Reshaping an antibody interface against a cytochrome c domain protein

The starting design is an antibody Fv, with a heavy chain (HC) and a light chain (LC), modelled against a cytochrome c domain-containing protein from Bacteroidota. All structures and effects on binding described here are computed, not measured.

Target sequence: MKIRISIVILGFIMMSSCDYHVIQQEVLPPIEQDVSFSTDVVPIFSAQECTNCHDGTNPATSLNLLPEAAYNSIIGSGYADTTDAAGSVIYYYPLPTGTHFKRYTSQQAQFVFTWIEQGALDN

Starting design: VH: EVQLVQSGAEVKKPGESLKISCKASGYSFTDRAIGWVRQMPGKGLEWMGIIDPEEGLTRYSPSFQGQVTISADKSISTAYLQWSSLKASDTAMYYCARGGEIGSGFAYWGQGTLVTVSS VL: DIQMTQSPSSLSASVGDRVTITCQASQDILHFLNWYQQKPGKAPKLLIYDADNLETGVPSRFSGSGSGTDFTLTISSLQPEDIATYYCQQQRGYKPYTFGQGTKVEIK

In silico complex, binder last:
Amino acid sequence: MKIRISIVILGFIMMSSCDYHVIQQEVLPPIEQDVSFSTDVVPIFSAQECTNCHDGTNPATSLNLLPEAAYNSIIGSGYADTTDAAGSVIYYYPLPTGTHFKRYTSQQAQFVFTWIEQGALDN
Amino acid sequence: EVQLVQSGAEVKKPGESLKISCKASGYSFTDRAIGWVRQMPGKGLEWMGIIDPEEGLTRYSPSFQGQVTISADKSISTAYLQWSSLKASDTAMYYCARGGEIGSGFAYWGQGTLVTVSS
Amino acid sequence: DIQMTQSPSSLSASVGDRVTITCQASQDILHFLNWYQQKPGKAPKLLIYDADNLETGVPSRFSGSGSGTDFTLTISSLQPEDIATYYCQQQRGYKPYTFGQGTKVEIK
Repeated sequence: MKIRISIVILGFIMMSSCDYHVIQQEVLPPIEQDVSFSTDVVPIFSAQECTNCHDGTNPATSLNLLPEAAYNSIIGSGYADTTDAAGSVIYYYPLPTGTHFKRYTSQQAQFVFTWIEQGALDN
Repeated sequence: EVQLVQSGAEVKKPGESLKISCKASGYSFTDRAIGWVRQMPGKGLEWMGIIDPEEGLTRYSPSFQGQVTISADKSISTAYLQWSSLKASDTAMYYCARGGEIGSGFAYWGQGTLVTVSS
Repeated sequence: DIQMTQSPSSLSASVGDRVTITCQASQDILHFLNWYQQKPGKAPKLLIYDADNLETGVPSRFSGSGSGTDFTLTISSLQPEDIATYYCQQQRGYKPYTFGQGTKVEIK
């Protein structure tokens, strides 16, 4: 007989066991490893289609997020502030609770935030 | 065509609970956050908070944190604003809104839900 | 929180006049400032997004300018249908969004 654990705080309700958690509502655990710009952050920009507009050819923006341009463009724009990661434009503007039409997932946002906190390195 | 259609006007007494709705159509509901804006009679606009329907994440204005609950049901493309115990000062027009296709700013608005709370 | 202060709180102008409304943020909001028009009994309508970008379908007599803390909405030639209340709103993402208190525009 399989033991079933049901987790409900918001939305979907299933009643069956001792501890209940709504996974979608939980705070994500801290990222404890070094975050690489080139392998952890840059791929986010293509995965969320940020590069469809931020490709160096759109006159509405000077931000270029193509892999070879992204670091210099982010730093040159002042969009990564290592003294205030939460206030960094590259982090907060595409948050899931923002109005920008291309958005990070919460996990992706956490990688961007952590990269900035670690010094916004070109790594 | 993007549309946000809100539930109808409500007349309530202080202490009653209420849940008003905002049904979205014309786009993939979980792709965009839905915000809520209050307008008290004769007053300006106040941002209350916003929900990401994909992950259920919410962010509230400090003035509304703990005073209302914002939620969503992605199976029916609907966002909600809810009070557990209404006050007379909750009498207002309530709008839901979504960001535009480009840039920031709320480009799409529901028609509004008038909530009247009186003894 | 970032407070938004609009000036003036109301104004009257003649058809054809140039109208300017200002909005001041209590902190640097870069270019993340939007302008809305609201007519009585109607939902707000987005006019200008990100300081100076005209929303689709908005007449070209509307324009926005500014950055940092000081922003301006301009109506180059006021029309009778422009009678409304105008709001600025900041959306510098990680802080609560805030609206200005509104500017009521009337025809004299």

Numbering runs sequentially along each chain. Binder residues carry HC or LC, and all others belong to the target.

The heavy chain lies along the target loop from P96 to R103. In CDR-H1, the backbones of HC T30 and HC D31 hydrogen-bond to R103. In CDR-H2, HC D52 forms a salt bridge with R103, HC R59 bonds to T97 and HC E55 bonds to S106. CDR-H3 reaches Y93 and T99. The light chain rests LC F32 against the helical residues V89, Y92 and Y93, while LC Q91 bonds to T99.

Each design adds replacements to the best one so far, the incumbent, and is compared with it.

Design 1. The replacements are HC I102→S in CDR-H3, LC F32→Y in CDR-L1 and LC Y94→I in CDR-L3. The isoleucine grazes F101, the phenylalanine lies against V89, Y92 and Y93, and the tyrosine brushes A86 and Y92. Predicted affinity is about the same, so the start remains the incumbent. LC I94 settles against A86, but LC Y32 lets go of V89 and HC S102 finds no lasting partner. Small gains and losses may cancel.

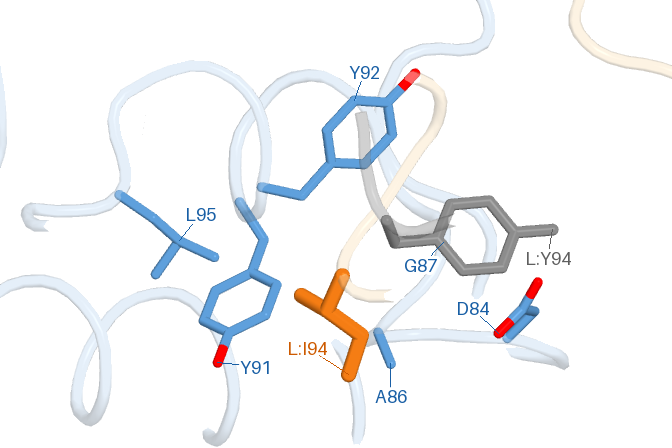
LC Y94→I near target A86 and Y92, with the old side chain gray, the new one orange and target residues blue. These views use one predicted model apiece and draw its polar contacts as dashes; only those that persist from model to model count as bonds in the text.

Design 2. LC Y94→N and LC Y97→W change CDR-L3 tyrosines that lightly touch A86 and Y92, and T97 to T99, respectively. The pair leaves predicted affinity essentially unchanged and is dropped. The larger tryptophan ring reaches T99, while the asparagine stays peripheral. HC S104 loses its packing against Y93, perhaps offsetting the gain.

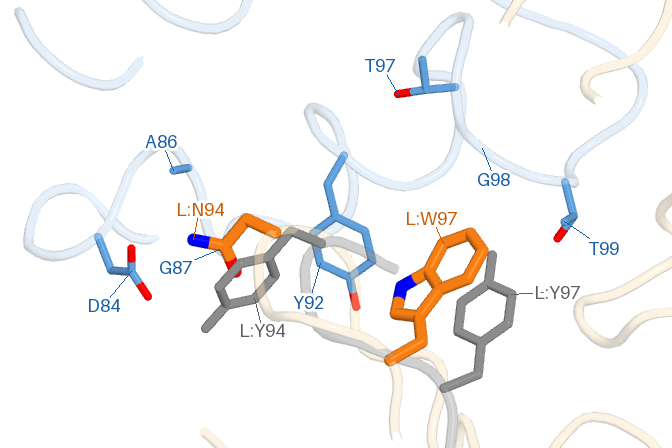
LC Y94→N and LC Y97→W with target A86, Y92, G98 and T99.

Design 3. LC L30→H, in CDR-L1, accompanies LC Y94→N. The leucine skims V89 and Y92, and the tyrosine skims A86 and Y92. Predicted affinity hardly moves, and the incumbent stays. The histidine makes no stable contact and the asparagine only glancing ones, so little seems to be won or lost.

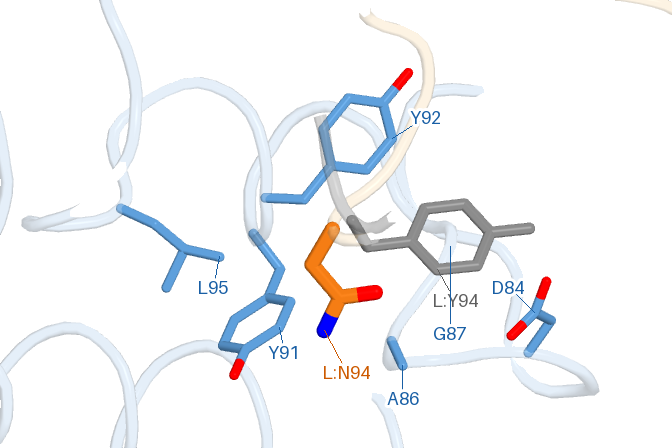
LC Y94→N beside target A86, Y91, Y92 and L95.

Design 4. HC R32→Y, HC S104→G and HC F106→L replace residues that rest against F101, Y93 and T99, respectively. No clear change in predicted affinity follows, and none is kept. Tyrosine and leucine preserve the packing, suggesting some freedom of shape at both positions. The glycine drifts from Y93 and HC R59 loses its bonds to T97, while the LC R92 backbone gains one to Y92.

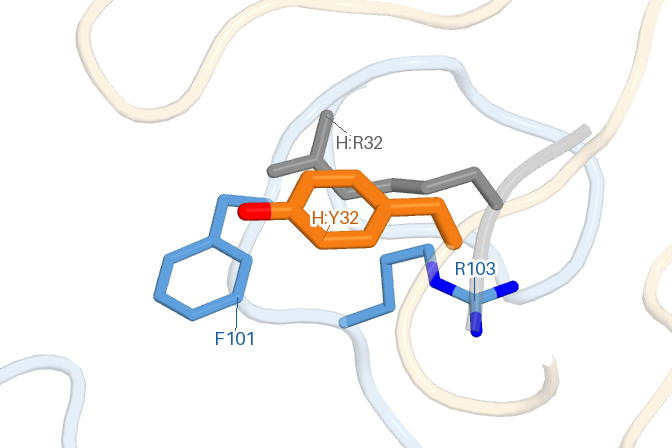
HC R32→Y next to target F101 and R103.

Design 5. HC E101→N removes a CDR-H3 charge that only brushes target F101. LC Q91→E adds a charge where the glutamine hydrogen-bonds to T99. Predicted affinity is far higher, and this design becomes the incumbent. LC E91 both bonds to T99 and packs against it, and a carboxylate is a strong acceptor for a threonine hydroxyl. HC N101 stays marginal, but its neighbors HC G100 and HC G103 now pair with the backbone of T99 and F101. A closer fit between the loops probably helps, though neither replacement can be credited alone.

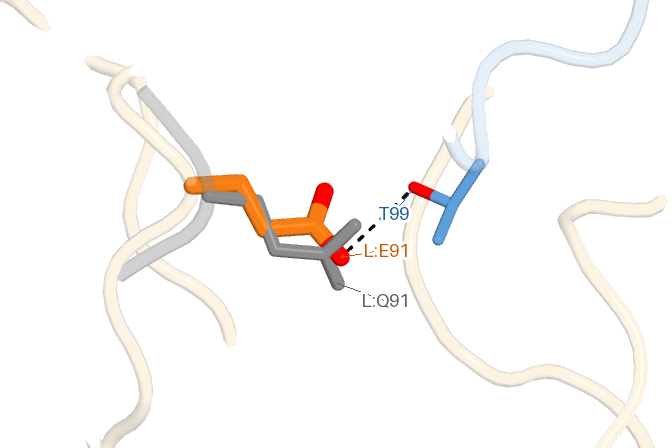
LC Q91→E at target T99, with the old binder laid onto the new pose.

Design 6. LC H31→F, in CDR-L1, is combined with LC Y94→N. The old residues make faint contact with Y79 and Y92, respectively. The result is higher predicted affinity, and both are carried forward. The asparagine now sits against A86, while the phenylalanine still only grazes Y79. These contacts explain little. LC N94 brought no net gain in designs 2 and 3, so the benefit may come from the phenylalanine or depend on the changed surroundings.

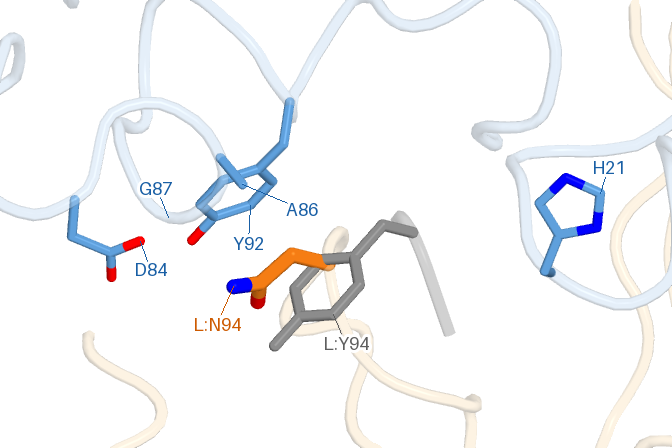
LC Y94→N near target D84, A86 and Y92.

Design 7. This design carries HC D31→E, HC L57→W and HC I102→F. The aspartate bonds to R103 through its backbone, the CDR-H2 leucine lies on P96, and the isoleucine brushes F101. Predicted affinity is much lower, and all are discarded. HC E31 keeps its bond and HC F102 stays marginal. The tryptophan leaves P96 to spread over Q25 to L28 and S106, while CDR-H3 loses its backbone pairing with T99 and F101. The added bulk may pull the binder out of register despite the new contacts.

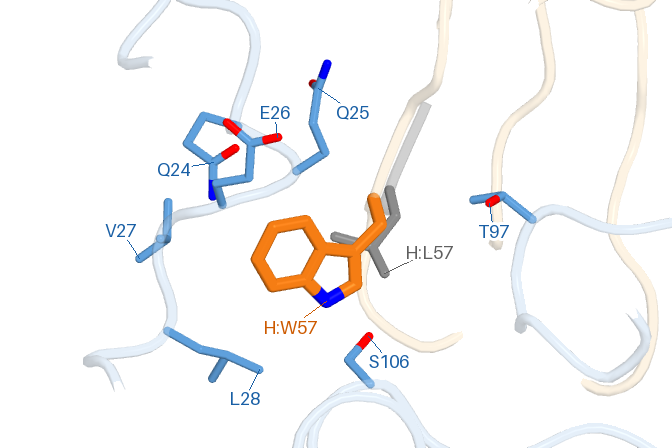
HC L57→W with target Q25 to L28 and S106.

Design 8. HC I50→T shortens a CDR-H2 side chain lying against T97 and G98, and HC I102→F puts a ring where isoleucine skims F101. The model gives far lower predicted affinity, so the incumbent stands. The threonine reaches only T97, the phenylalanine adds no firm contact, and the CDR-H3 backbone pairing again disappears. Lost nonpolar packing could be responsible, as could the phenylalanine shared with design 7.

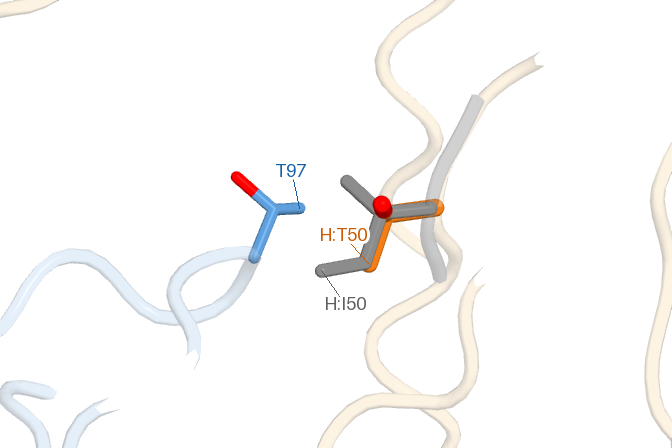
HC I50→T at target T97, with the old binder laid onto the new pose.

Design 9. HC R32→W, HC R59→A and HC F106→T alter residues that, in turn, pack against F101, hydrogen-bond to T97 and cover T99. Predicted affinity falls sharply, and the set is rejected. The tryptophan still meets F101, but alanine cannot bond to T97 and threonine hardly reaches T99. The CDR-H3 backbone pairing goes too. Since leucine was tolerated at HC 106, a small polar residue may leave T99 too exposed, though the causes are not separated.

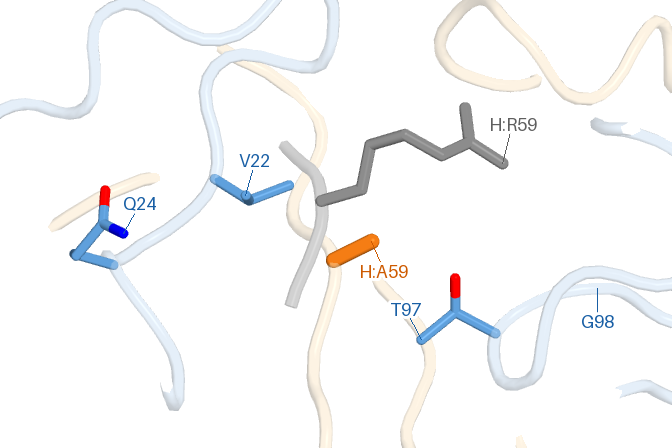
HC R59→A near target T97 and G98.

Design 10. The replacements are HC T58→V, LC E91→S and LC Y97→N. The threonine hydrogen-bonds to Q25, the glutamate bonds to T99, and the tyrosine packs against T99. Predicted affinity is far lower, and the incumbent is retained. The complex cannot be modelled reliably, so no new contacts can be read. Shortening both light-chain partners of T99 at once is a plausible cause.

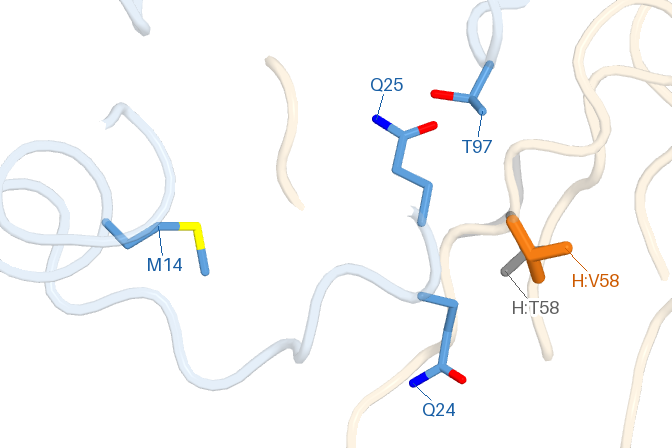
HC T58→V with target Q24, Q25 and T97.

Design 11. HC D52→N neutralizes a residue that packs on P96 and forms the salt bridge to R103. HC I102→Y changes a light contact with F101, and LC E91→Q restores the original partner of T99. A large drop in predicted affinity rules the set out. The binder shifts, with HC N52 bonding to the P96 backbone and the salt bridge gone. LC Q91 keeps its bond but not its packing, HC Y102 has no stable contact, and CDR-H3 loses its backbone pairing. One or both carboxylates likely help hold the pose.

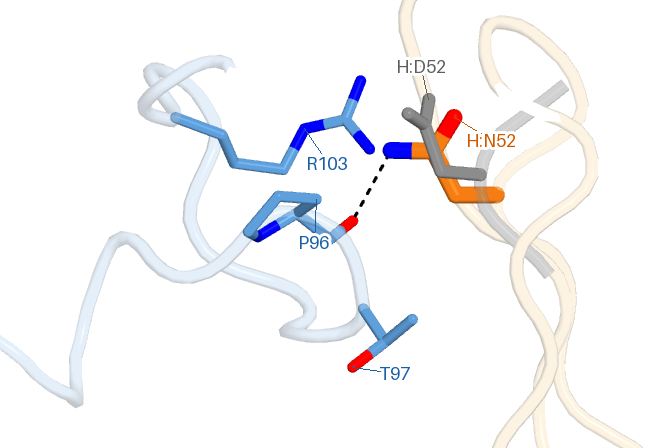
HC D52→N among target P96, T97 and R103.

Design 12. LC L30→H, LC F32→V and LC Y97→W come together. The leucine grazes V89 and Y92, the phenylalanine covers V89, Y92 and Y93, and the tyrosine rests on T99. Predicted affinity is higher, making this the incumbent. The histidine now packs against V89 and Y92 and hydrogen-bonds to Y92. The valine keeps Y92 and Y93, LC F31 settles on Y79, and the tryptophan covers G98 and T99. HC I102 gains a backbone bond to H100 as HC G103 loses its bond to F101. The histidine found no hold in design 3, so the smaller valine may be making room for it.

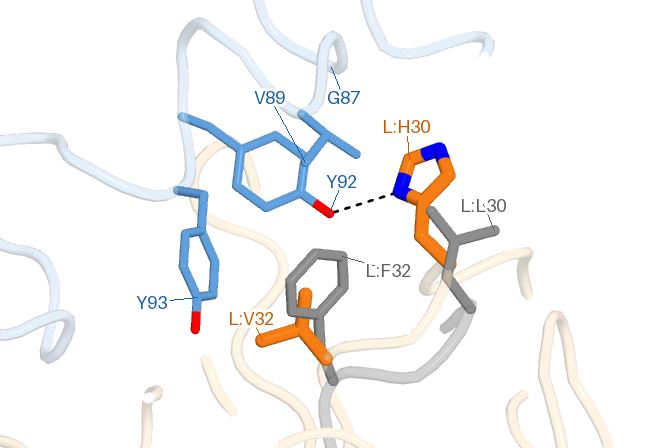
LC F32→V and LC L30→H against target V89, Y92 and Y93.

Design 13. HC T58→L and HC I102→L replace residues whose backbones bond to Q25 and H100, respectively. Predicted affinity holds level, and neither is adopted. HC L58 keeps the bond to Q25, which needs no particular side chain. The bond to H100 passes to HC G103, and HC R32 bonds to the T99 backbone as HC G100 lets go. These exchanges appear to balance.

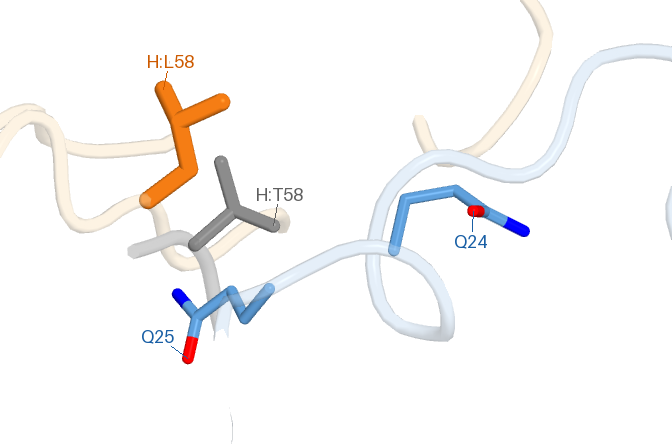
HC T58→L beside target Q24 and Q25.

Design 14. HC R32→Y, HC L57→R and HC N101→D are introduced. The arginine packs against F101, the leucine against Q25 and P96, and the asparagine just brushes F101. With predicted affinity about the same, the incumbent remains. The tyrosine keeps F101, and HC R57 trades P96 for hydrogen bonds to S106 and the E26 backbone. HC D101 stays marginal. Its tolerated charge hints that removing an acid is not the whole story of design 5.

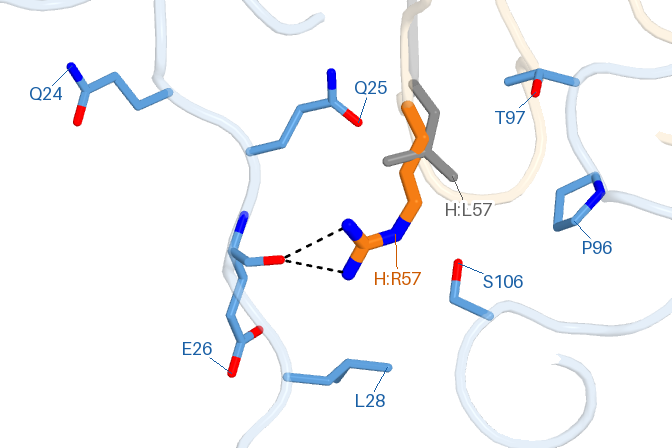
HC L57→R with target Q25, E26, P96 and S106.

Design 15. HC R59→S shortens the arginine that bonds to T97, and HC I102→W enlarges the residue whose backbone bonds to H100. Predicted affinity shows no real change, so both are set aside. The serine nearly loses T97, while the tryptophan keeps its bond and packs against F101. That packing may compensate, or the arginine may matter less than its contacts suggest. Bulk alone evidently does not disqualify a residue at HC 102.

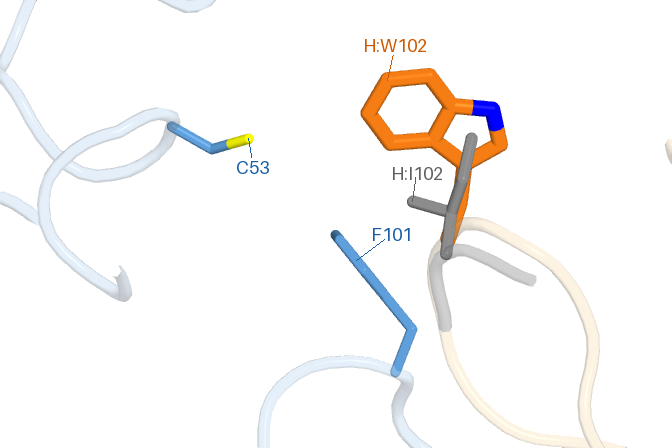
HC I102→W near target C53 and F101.

Design 16. The replacements are HC A33→H, HC I102→M and LC R92→T. The CDR-H1 alanine sits loosely by P96, G98 and R103, the isoleucine bonds to H100, and the arginine packs against Y92 and forms a salt bridge with D84. Predicted affinity ends up much lower, and nothing is kept. The histidine bonds to the G98 backbone and presses on T99, but the methionine loses H100's hydrogen bond and the threonine keeps only Y92. The missing salt bridge and crowding at the central loop are both plausible causes.

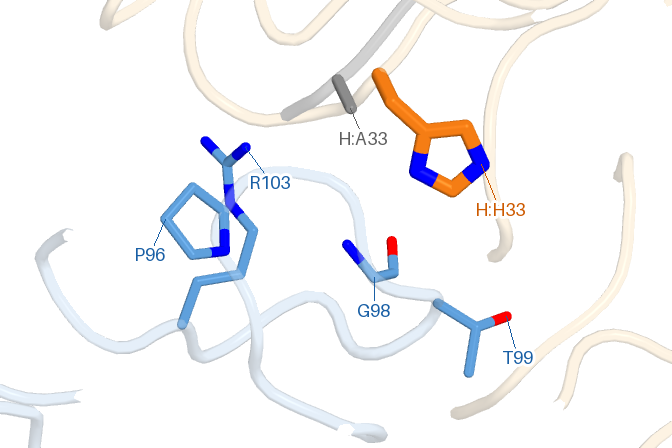
HC A33→H among target P96, G98, T99 and R103.

Design 17. HC I102→E changes the residue bonded to H100. LC H30→I changes the histidine that packs against V89 and Y92 and bonds to Y92. Predicted affinity is lower, and the incumbent stays. The glutamate only grazes F101, and the isoleucine, with no polar group to offer Y92, sits loosely. The heavy-chain contacts rearrange much as in design 13, where there was no penalty, which points toward the lost histidine or the added charge.

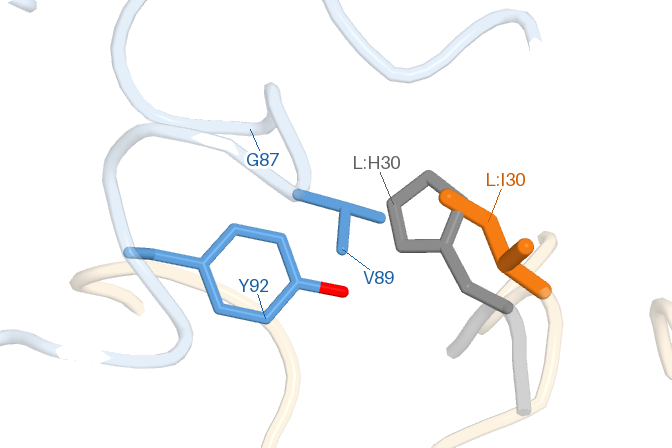
LC H30→I near target G87, V89 and Y92.

The best overall is design 12, with far higher predicted affinity than the start and a confidently modelled interface. It carries HC E101→N, LC L30→H, LC H31→F, LC F32→V, LC Q91→E, LC Y94→N and LC Y97→W.

Final design: VH: EVQLVQSGAEVKKPGESLKISCKASGYSFTDRAIGWVRQMPGKGLEWMGIIDPEEGLTRYSPSFQGQVTISADKSISTAYLQWSSLKASDTAMYYCARGGNIGSGFAYWGQGTLVTVSS VL: DIQMTQSPSSLSASVGDRVTITCQASQDIHFVLNWYQQKPGKAPKLLIYDADNLETGVPSRFSGSGSGTDFTLTISSLQPEDIATYYCQQERGNKPWTFGQGTKVEIK

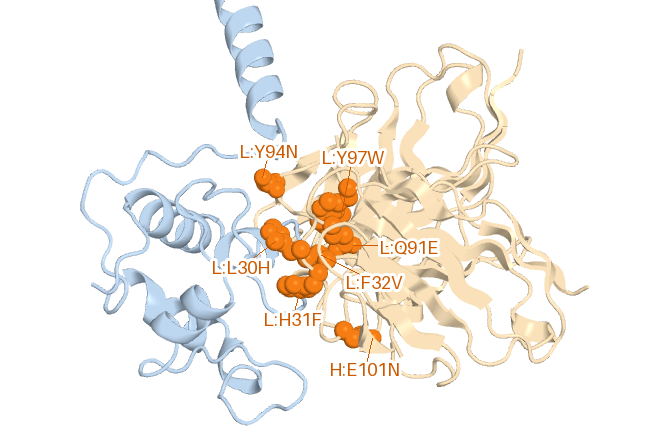
The final complex, with the target pale blue, the binder pale orange and side chains that differ from the start as orange spheres.

The predictions favor a binder that encloses the target loop around T99, though replacements came in groups and individual roles are inferred. That loop suits a glutamate at LC 91, an aromatic ring at LC 97 and sizeable nonpolar residues at HC 50 and HC 106, with the CDR-H3 backbone running alongside. On the patch formed by Y79, V89, Y92 and Y93, the favored combination is histidine at LC 30, phenylalanine at LC 31 and a compact valine at LC 32. Opposite charges belong at the flanks, with HC D52 facing R103 and LC R92 facing D84.

HC 32, HC 58 and HC 59 tolerate some substitution, and no design that changes HC 102 raises predicted affinity. The predictions argue against shrinking the side chains around T99, breaking either salt bridge, or adding a bulky ring at HC 33 or HC 57, even when it brings new contacts.